User: What surface of the target does this nanobody cover?

Reply: It covers a patch of helices, strands and loops, rich in aromatic side chains, on a DUF4878 domain-containing protein from an unclassified Campylobacter. All structures and outcomes here are computed by modelling, not measured.

User: These are the sequences, each numbered sequentially, without antibody numbering.

Target: MKKLLSFATLAIMFVACGSDTPDVVVKKCYNAFFEGDAKQFAKCFYFQSEDERREYTKRLTEDLSYIKTKIVEKGGIKSIETNILDISESKAKVSSVITHNNGRTENHKMNLTKINNTWYMDEKF

Starting binder: QVQLVESGGGLVQAGGSLRLSCAASGSIFSGFFMGWYRQAPGKQRELVAAIALIEATSYADSVKGRFTLSRDNAKNTVYLQMNSLKPEDTAVYYCNVMFKRIYWGQGTQVTVSS

A model of the two together, with the target as the first chain:
């Protein structure tokens, strides 16, 4: 007796096994920050529980909204370029160049750790 | 762990200036928010100035035009330049850094005499 659901379930599981690379994660996290999206930004970090993530999101909501206002006043962001500097099974380092529309640039580096096949920004420096 | 060391506090006459520094330890310092808070005796801790990535700054209304916040990512340091100081600016000034968690410095005393 063949279950049609079993094949669809396996296909869905196989497709869902991939995750963003560390440089893509960092770019998405900067975008969430600059767009003032506290919910998406909170997903950039590992939390032991969803209650912790929700508390973090609540704490950030007004701050990110205000920061977005300041970014718009400065003319906004032109581009975010990210590159993997170093990567292993569970650790990565990513460089970022953030270019403002006013022509200024900022250079940053970010450590990441892989937990349950997902890359997160590492709060340890 | 991130550790924050504040310096630059002290006693100054009204109208004077002070520059506070907050140095963060660690190999990568790109805290999404860095800021200064102050607490006067019997008062709650209040935000003075905050800076985010790309030099997005905010200031409490009471300090706008007098205080300037800046950061030096190469030195993992944030600075608060305080000009035209008033006696009501007297407080312990705390720096913080927020990445995922909030990290606080020990505080530095600022006293402004009349």
């Amino acid at each position: 007796m063949k279950k049609l659901l079993s094949f669809a379930t396996l296909a869905i599981m196989f497709v869902a096994c991939g995750s963003d690379t560390p440089d893509v994660v960092v770019k998405k996290c900067y975008n969430a920050f600059f767009e003032g999206d506290a919910k998406q930004f909170a997903k950039c970090f590992y939390f032991q529980s969803e209650d912790e993530r929700r508390e973090y999101t609540k704490r950030l909501t007004e701050d990110l909204s205000y920061i977005k206002t300041k970014i718009v006043e400065k003319g906004g962001i032109k581009s975010i370029e990210t590159n993997i500097l170093d990567i292993s099974e569970s650790k990565a380092k990513v460089s970022s160049v953030i270019t403002h529309n006013n022509g200024r640039t900022e250079n940053h580096k970010m450590n990441l750790t892989k937990i349950n096949n997902t890359w997160y920004m590492d709060e340890k420096f | 762990q991130v550790q924050l060391v504040e310096s630059g506090g002290g006693l100054v006459q009204a109208g004077g200036s002070l520059r506070l520094s907050c140095a963060a330890s660690g190999s990568i310092f790109s805290g999404f928010f860095m800021g200064w808070y102050r607490q006067a005796p019997g008062k709650q801790r209040e935000l003075v100035a905050a800076i985010a990535l790309i030099e997005a700054t905010s200031y409490a209304d009471s300090v706008k035009g007098r205080f300037t916040l800046s950061r030096d990512n190469a030195k993992n340091t944030v600075y608060l330049q305080m000009n035209s100081l008033k006696p009501e600016d007297t407080a312990v000034y705390y720096c913080n850094v927020m990445f995922k968690r909030i990290y606080w410095g020990q505080g530095t005393q600022v006293t402004v005499s009349s």

Call the best binder so far the template. Relative to it, is a trial with F32Y and K100R tighter or looser?

Reply: Looser, by prediction. In CDR1, Y32 hydrogen-bonds to target Y56 but loses phenylalanine's packing against target Y30, M110 and M121. In CDR3, R100 keeps lysine's contacts and adds a salt bridge to target E52. A hydroxyl may suit the greasy pocket poorly, though neither replacement is tested alone.

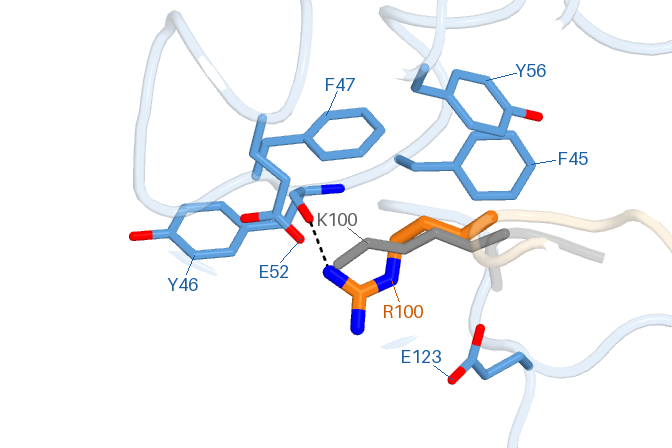
K100R beside target F45, Y46, F47 and E52, with the old side chain gray, the new one orange and target residues blue. Only one of the repeated predictions is pictured each time, with dashes for its possible hydrogen bonds; the description keeps to bonds found in a majority of the models.

User: Do G26L, A56S and Y59F leave the target bound more firmly?

Reply: No, less firmly in the model. Binder A56 rests on target I67 in the template, G26 grazes target F125, and Y59 has no consistent contact. The variant cannot be placed reliably, so contacts offer no explanation.

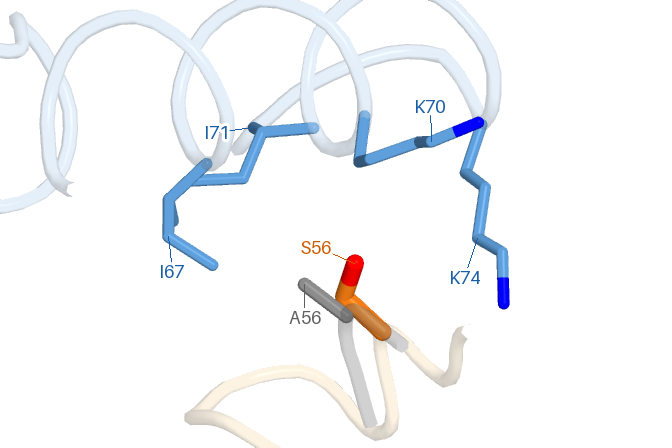
A56S with target I67, K70, I71 and K74.

User: Would I54G outcompete the template?

Reply: Yes, it is predicted to, and becomes the template. This CDR2 position gives up packing against target F34, I71, I77, H100 and E106, keeping its backbone hydrogen bond to E106. Glycine may let the loop settle with less strain.

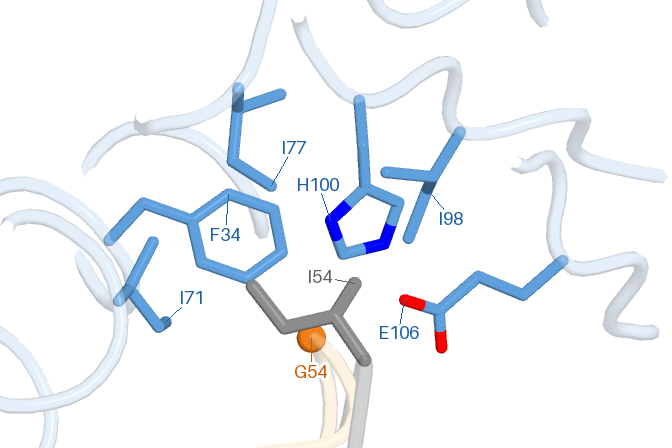
I54G with target F34, I71, H100 and E106.

User: How do S27Y and A56I change binding?

Reply: They boost predicted binding, and both carry forward. Binder position 27 loses its hydrogen bond to target N111 and finds no steady partner. Where alanine now only brushes the target's helix, I56 packs against I67, K70, I71 and K74. That added nonpolar contact is a plausible cause, but it is not isolated.

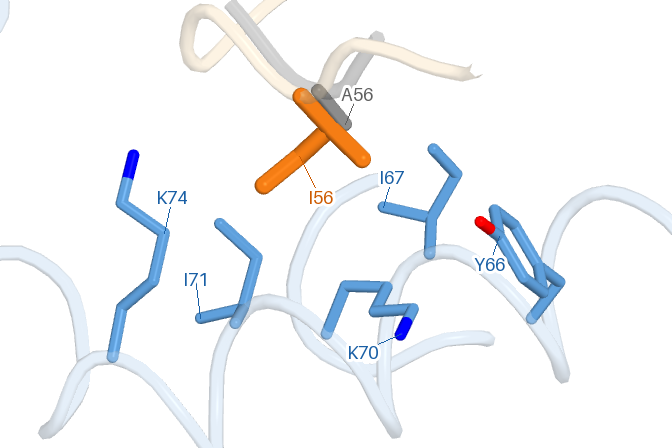
A56I with target I67, K70, I71 and K74.

User: Do F33W and G54H make a weaker binder?

Reply: Yes, a much weaker one by prediction. Binder W33 trades contact with target D63 for L60. H54 keeps glycine's backbone bonds, packs against target I71, K74, I77 and H100, and hydrogen-bonds to H100. Either larger ring may crowd the interface, since binder F32 loses target F45.

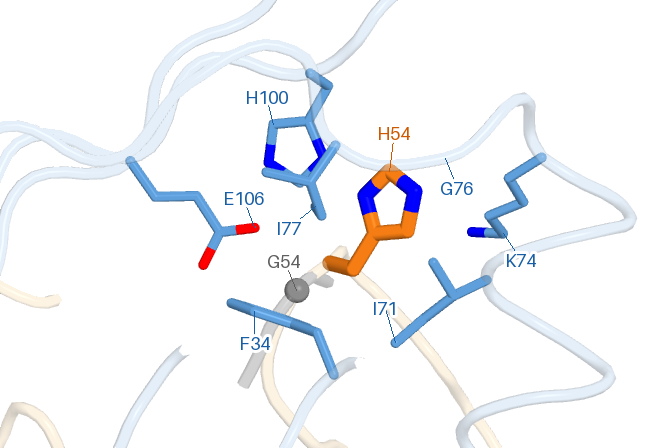
G54H with target I71, K74, I77 and H100.

User: Is the trial with S30N, A52L and L53I tighter or looser?

Reply: It is modelled as looser. Binder N30 swaps a hydrogen bond to the backbone of target K109 for packing on M110, L52 presses on target I67, and I53 keeps leucine's partners. Binder F32 loses target F45, M110 and M121, suggesting a shifted fit.

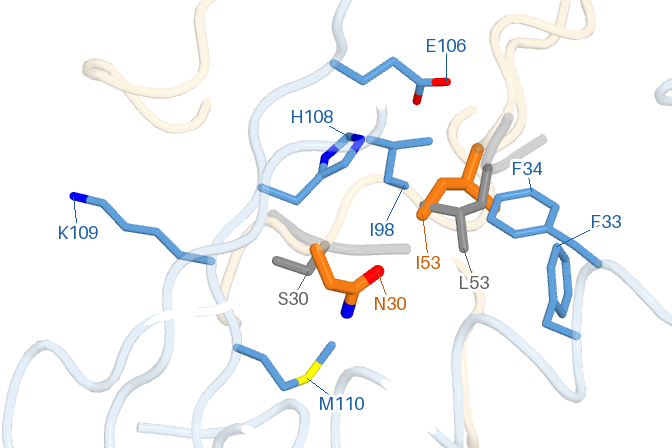
L53I and S30N with target F34, H108, K109 and M110.

User: Does A52L alone hold the target more firmly?

Reply: No, far less firmly in the prediction. Alanine just brushes the target, whereas leucine packs against its I67, and binder F33 loses target F33 and D63. The extra bulk probably pushes that ring out of place.

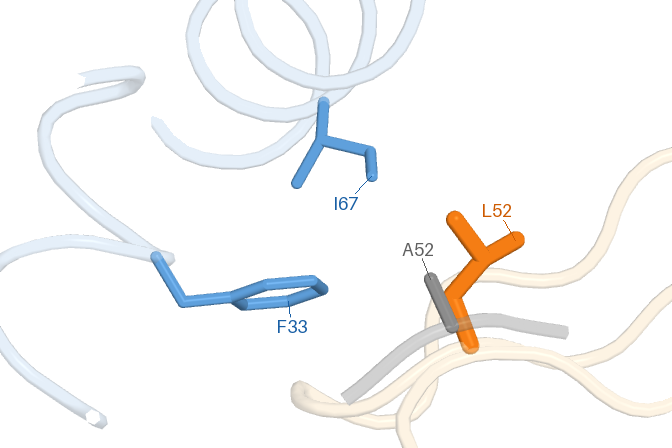
A52L with target F33 and I67.

User: Would Y27D, G54L and I56Y together outcompete the template?

Reply: No, they are expected to lose badly. Binder position 27 still has no steady partner. L54 adds packing on target F34, I98 and H100, while Y56 drops target I67 and hydrogen-bonds to H100. Binder L53 loses target I98 and H108, so CDR2 may be overfilled.

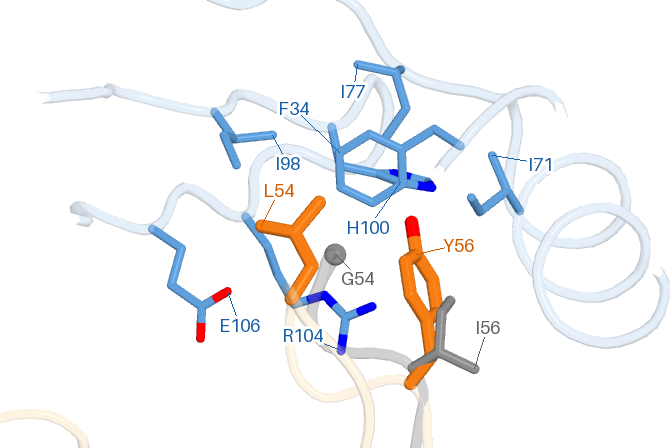
I56Y and G54L with target F34, I71, H100 and E106.

User: What do L53I and S58I do to binding?

Reply: They leave predicted binding about as it is, so neither is kept. Binder I53 retains target Y30, F34 and H108 but loses F33 and I98, while I58 turns a light touch on target Y66 into packing. These shifts may cancel or simply matter little.

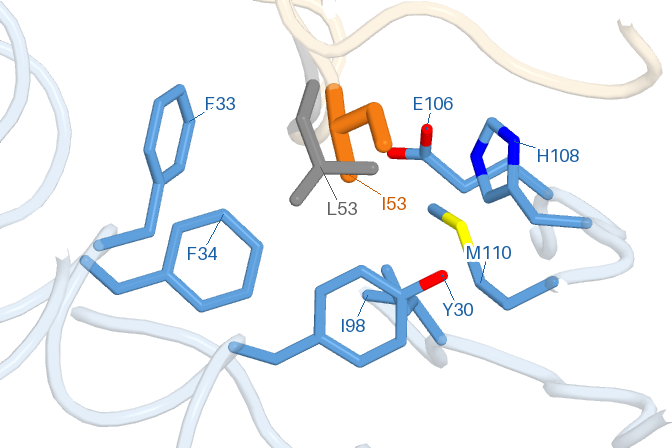
L53I with target Y30, F33, F34 and H108.

User: Does K100W weaken the binder?

Reply: Yes, it is computed to be weaker. Tryptophan still packs on target F45 and F47 and adds Y56, but loses the hydrogen bond to the backbone of target Y46. Lysine's flexible stem and polar tip may serve this loop better.

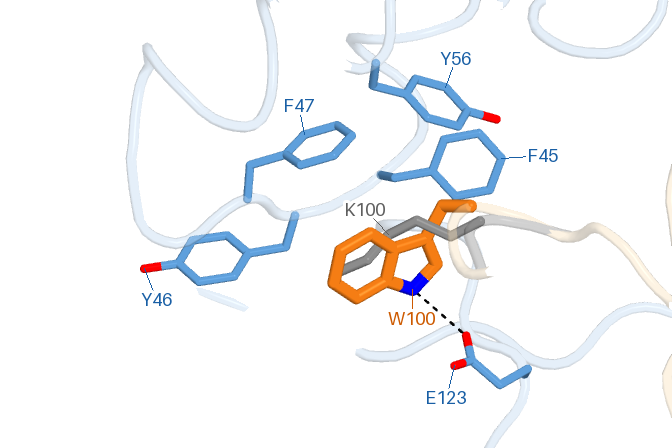
K100W with target F45, Y46, F47 and Y56.

User: Are G31A, L53I and F99K together tighter or looser?

Reply: Tighter in the model, and all three enter the template. Binder A31 gains packing on target F125, and I53 again sheds target F33 and I98. K99 loses phenylalanine's contact with target M121 but keeps F45 and M110, reaches F125, and hydrogen-bonds to the backbone of D122 and K124. Lysine can offer both a greasy stem and a bonding tip, though the credit cannot be divided.

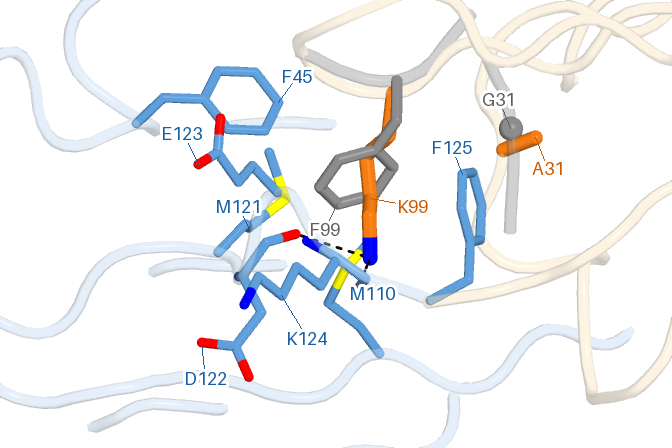
F99K and G31A with target F45, D122, K124 and F125.

User: Does E55G leave the target more firmly bound?

Reply: No, about as firmly by prediction, so E55 stays. Glycine loses the salt bridge to target R104 and forms a backbone bond to target K74. It also removes a negative charge near target E106, which may offset the loss.

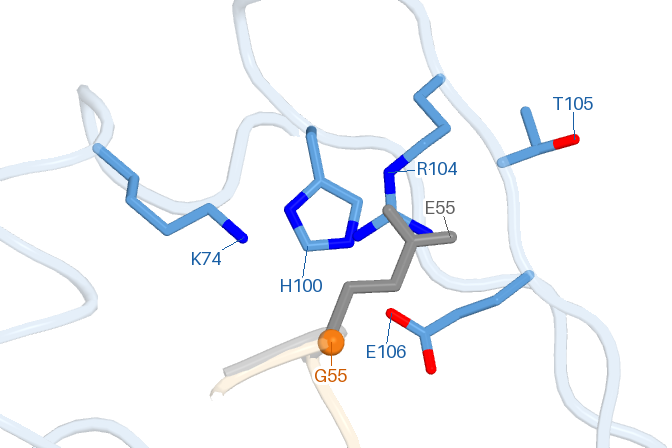
E55G with target K74, R104 and E106.

User: Would a trial with Y27S, S30N and S58I outcompete the template?

Reply: No, it is predicted to lose by a wide margin. Binder position 27 gives up the packing and hydrogen bond that tyrosine now makes with target K109, while N30 bonds to that residue's backbone and leaves target M110. I58 moves from target Y66 to I67 and K70. CDR1 also loses other contacts, suggesting a displaced loop.

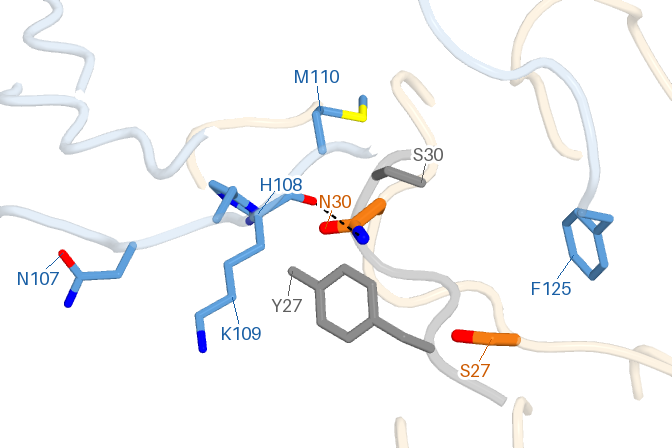
S30N and Y27S with target H108, K109, M110 and F125.

User: How does A52L change binding in the current template?

Reply: It sharply erodes predicted binding. Leucine keeps alanine's contact with target F33 and adds I67, but binder F33 again loses target F33. The repeat supports crowding as the cause.

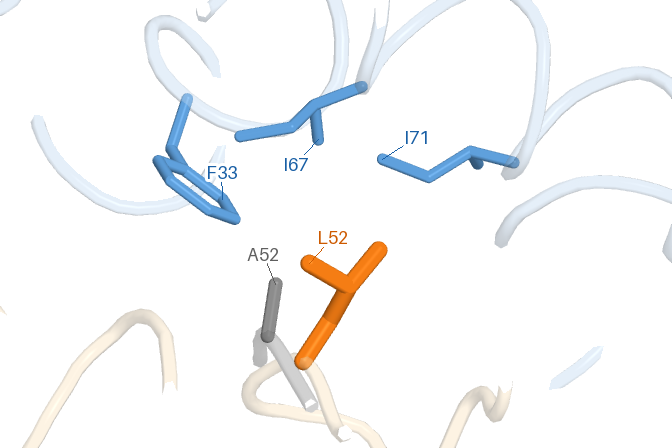
A52L with target F33, I67 and I71.

User: Do S30N and F33L make a weaker binder?

Reply: Yes, far weaker in the model. Binder N30 keeps target M110 and adds a bond to the backbone of K109. L33 only skims target F33, D63 and I67 and loses L64, all of which phenylalanine packs against. An underfilled site is plausible, though S30N may contribute.

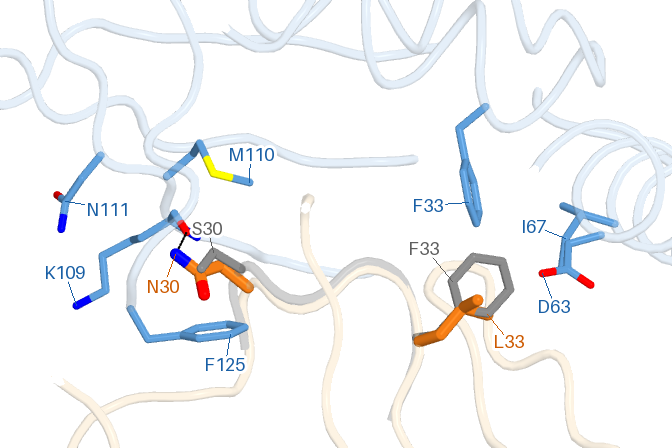
F33L and S30N with target F33, D63, I67 and K109.

User: Is T57I tighter or looser?

Reply: Neither; predicted affinity roughly matches the template, which stays. Threonine only grazes target Y66 and isoleucine has no lasting contact, so this position seems peripheral.

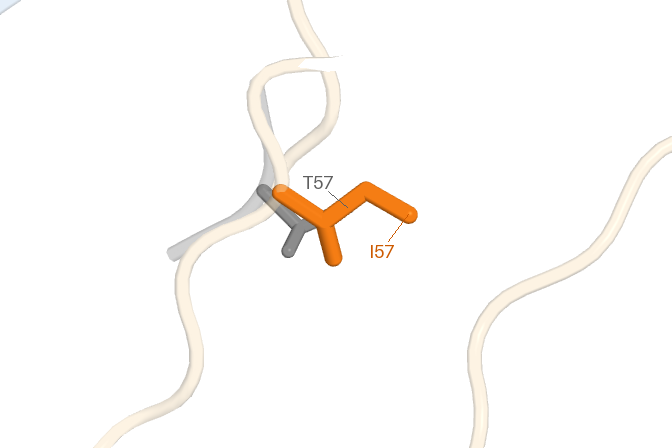
T57I, with no target residue close enough to draw.

User: Which design is best overall, and what does this target want?

Reply: The best carries S27Y, G31A, L53I, I54G, A56I and F99K, and is predicted to bind far better than the start.

Final binder: QVQLVESGGGLVQAGGSLRLSCAASGYIFSAFFMGWYRQAPGKQRELVAAIAIGEITSYADSVKGRFTLSRDNAKNTVYLQMNSLKPEDTAVYYCNVMKKRIYWGQGTQVTVSS

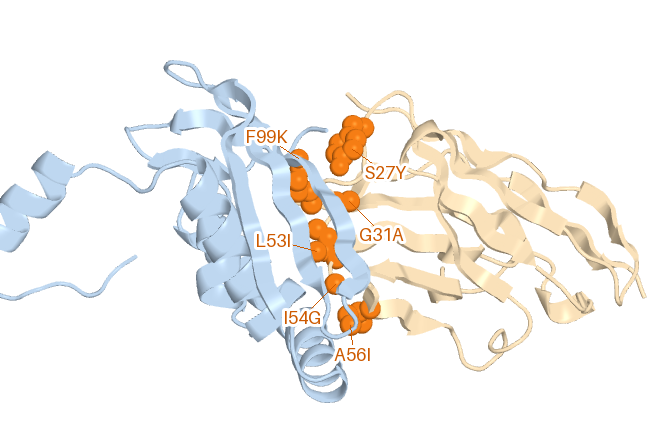
The final complex, with the target pale blue, the binder pale orange and side chains that differ from the start as orange spheres.

The predictions favor a nonpolar core, with binder F32 against target Y30, F33, F41, M110 and M121, and binder F33 against target F33, D63, L64 and I67. In CDR2 they favor small residues at 52 and 54, flanked or joined by aliphatic ones: I53 on target Y30, F34 and H108, and I56 along the target's Y66 to I71 helix. Binder Y27 lies on target K109, and lysines at 99 and 100 pair packing with backbone hydrogen bonds in the target's loops. Support for Y27, I53, I56 and K99 comes from combined replacements.

Binder positions 55 and 57 look tolerant. The predictions argue against leucine at 52 and tryptophan at 100 and, less directly, against bulk at 54, asparagine at 30 and replacing either core phenylalanine. Extra contacts seem to help only when the core stays seated.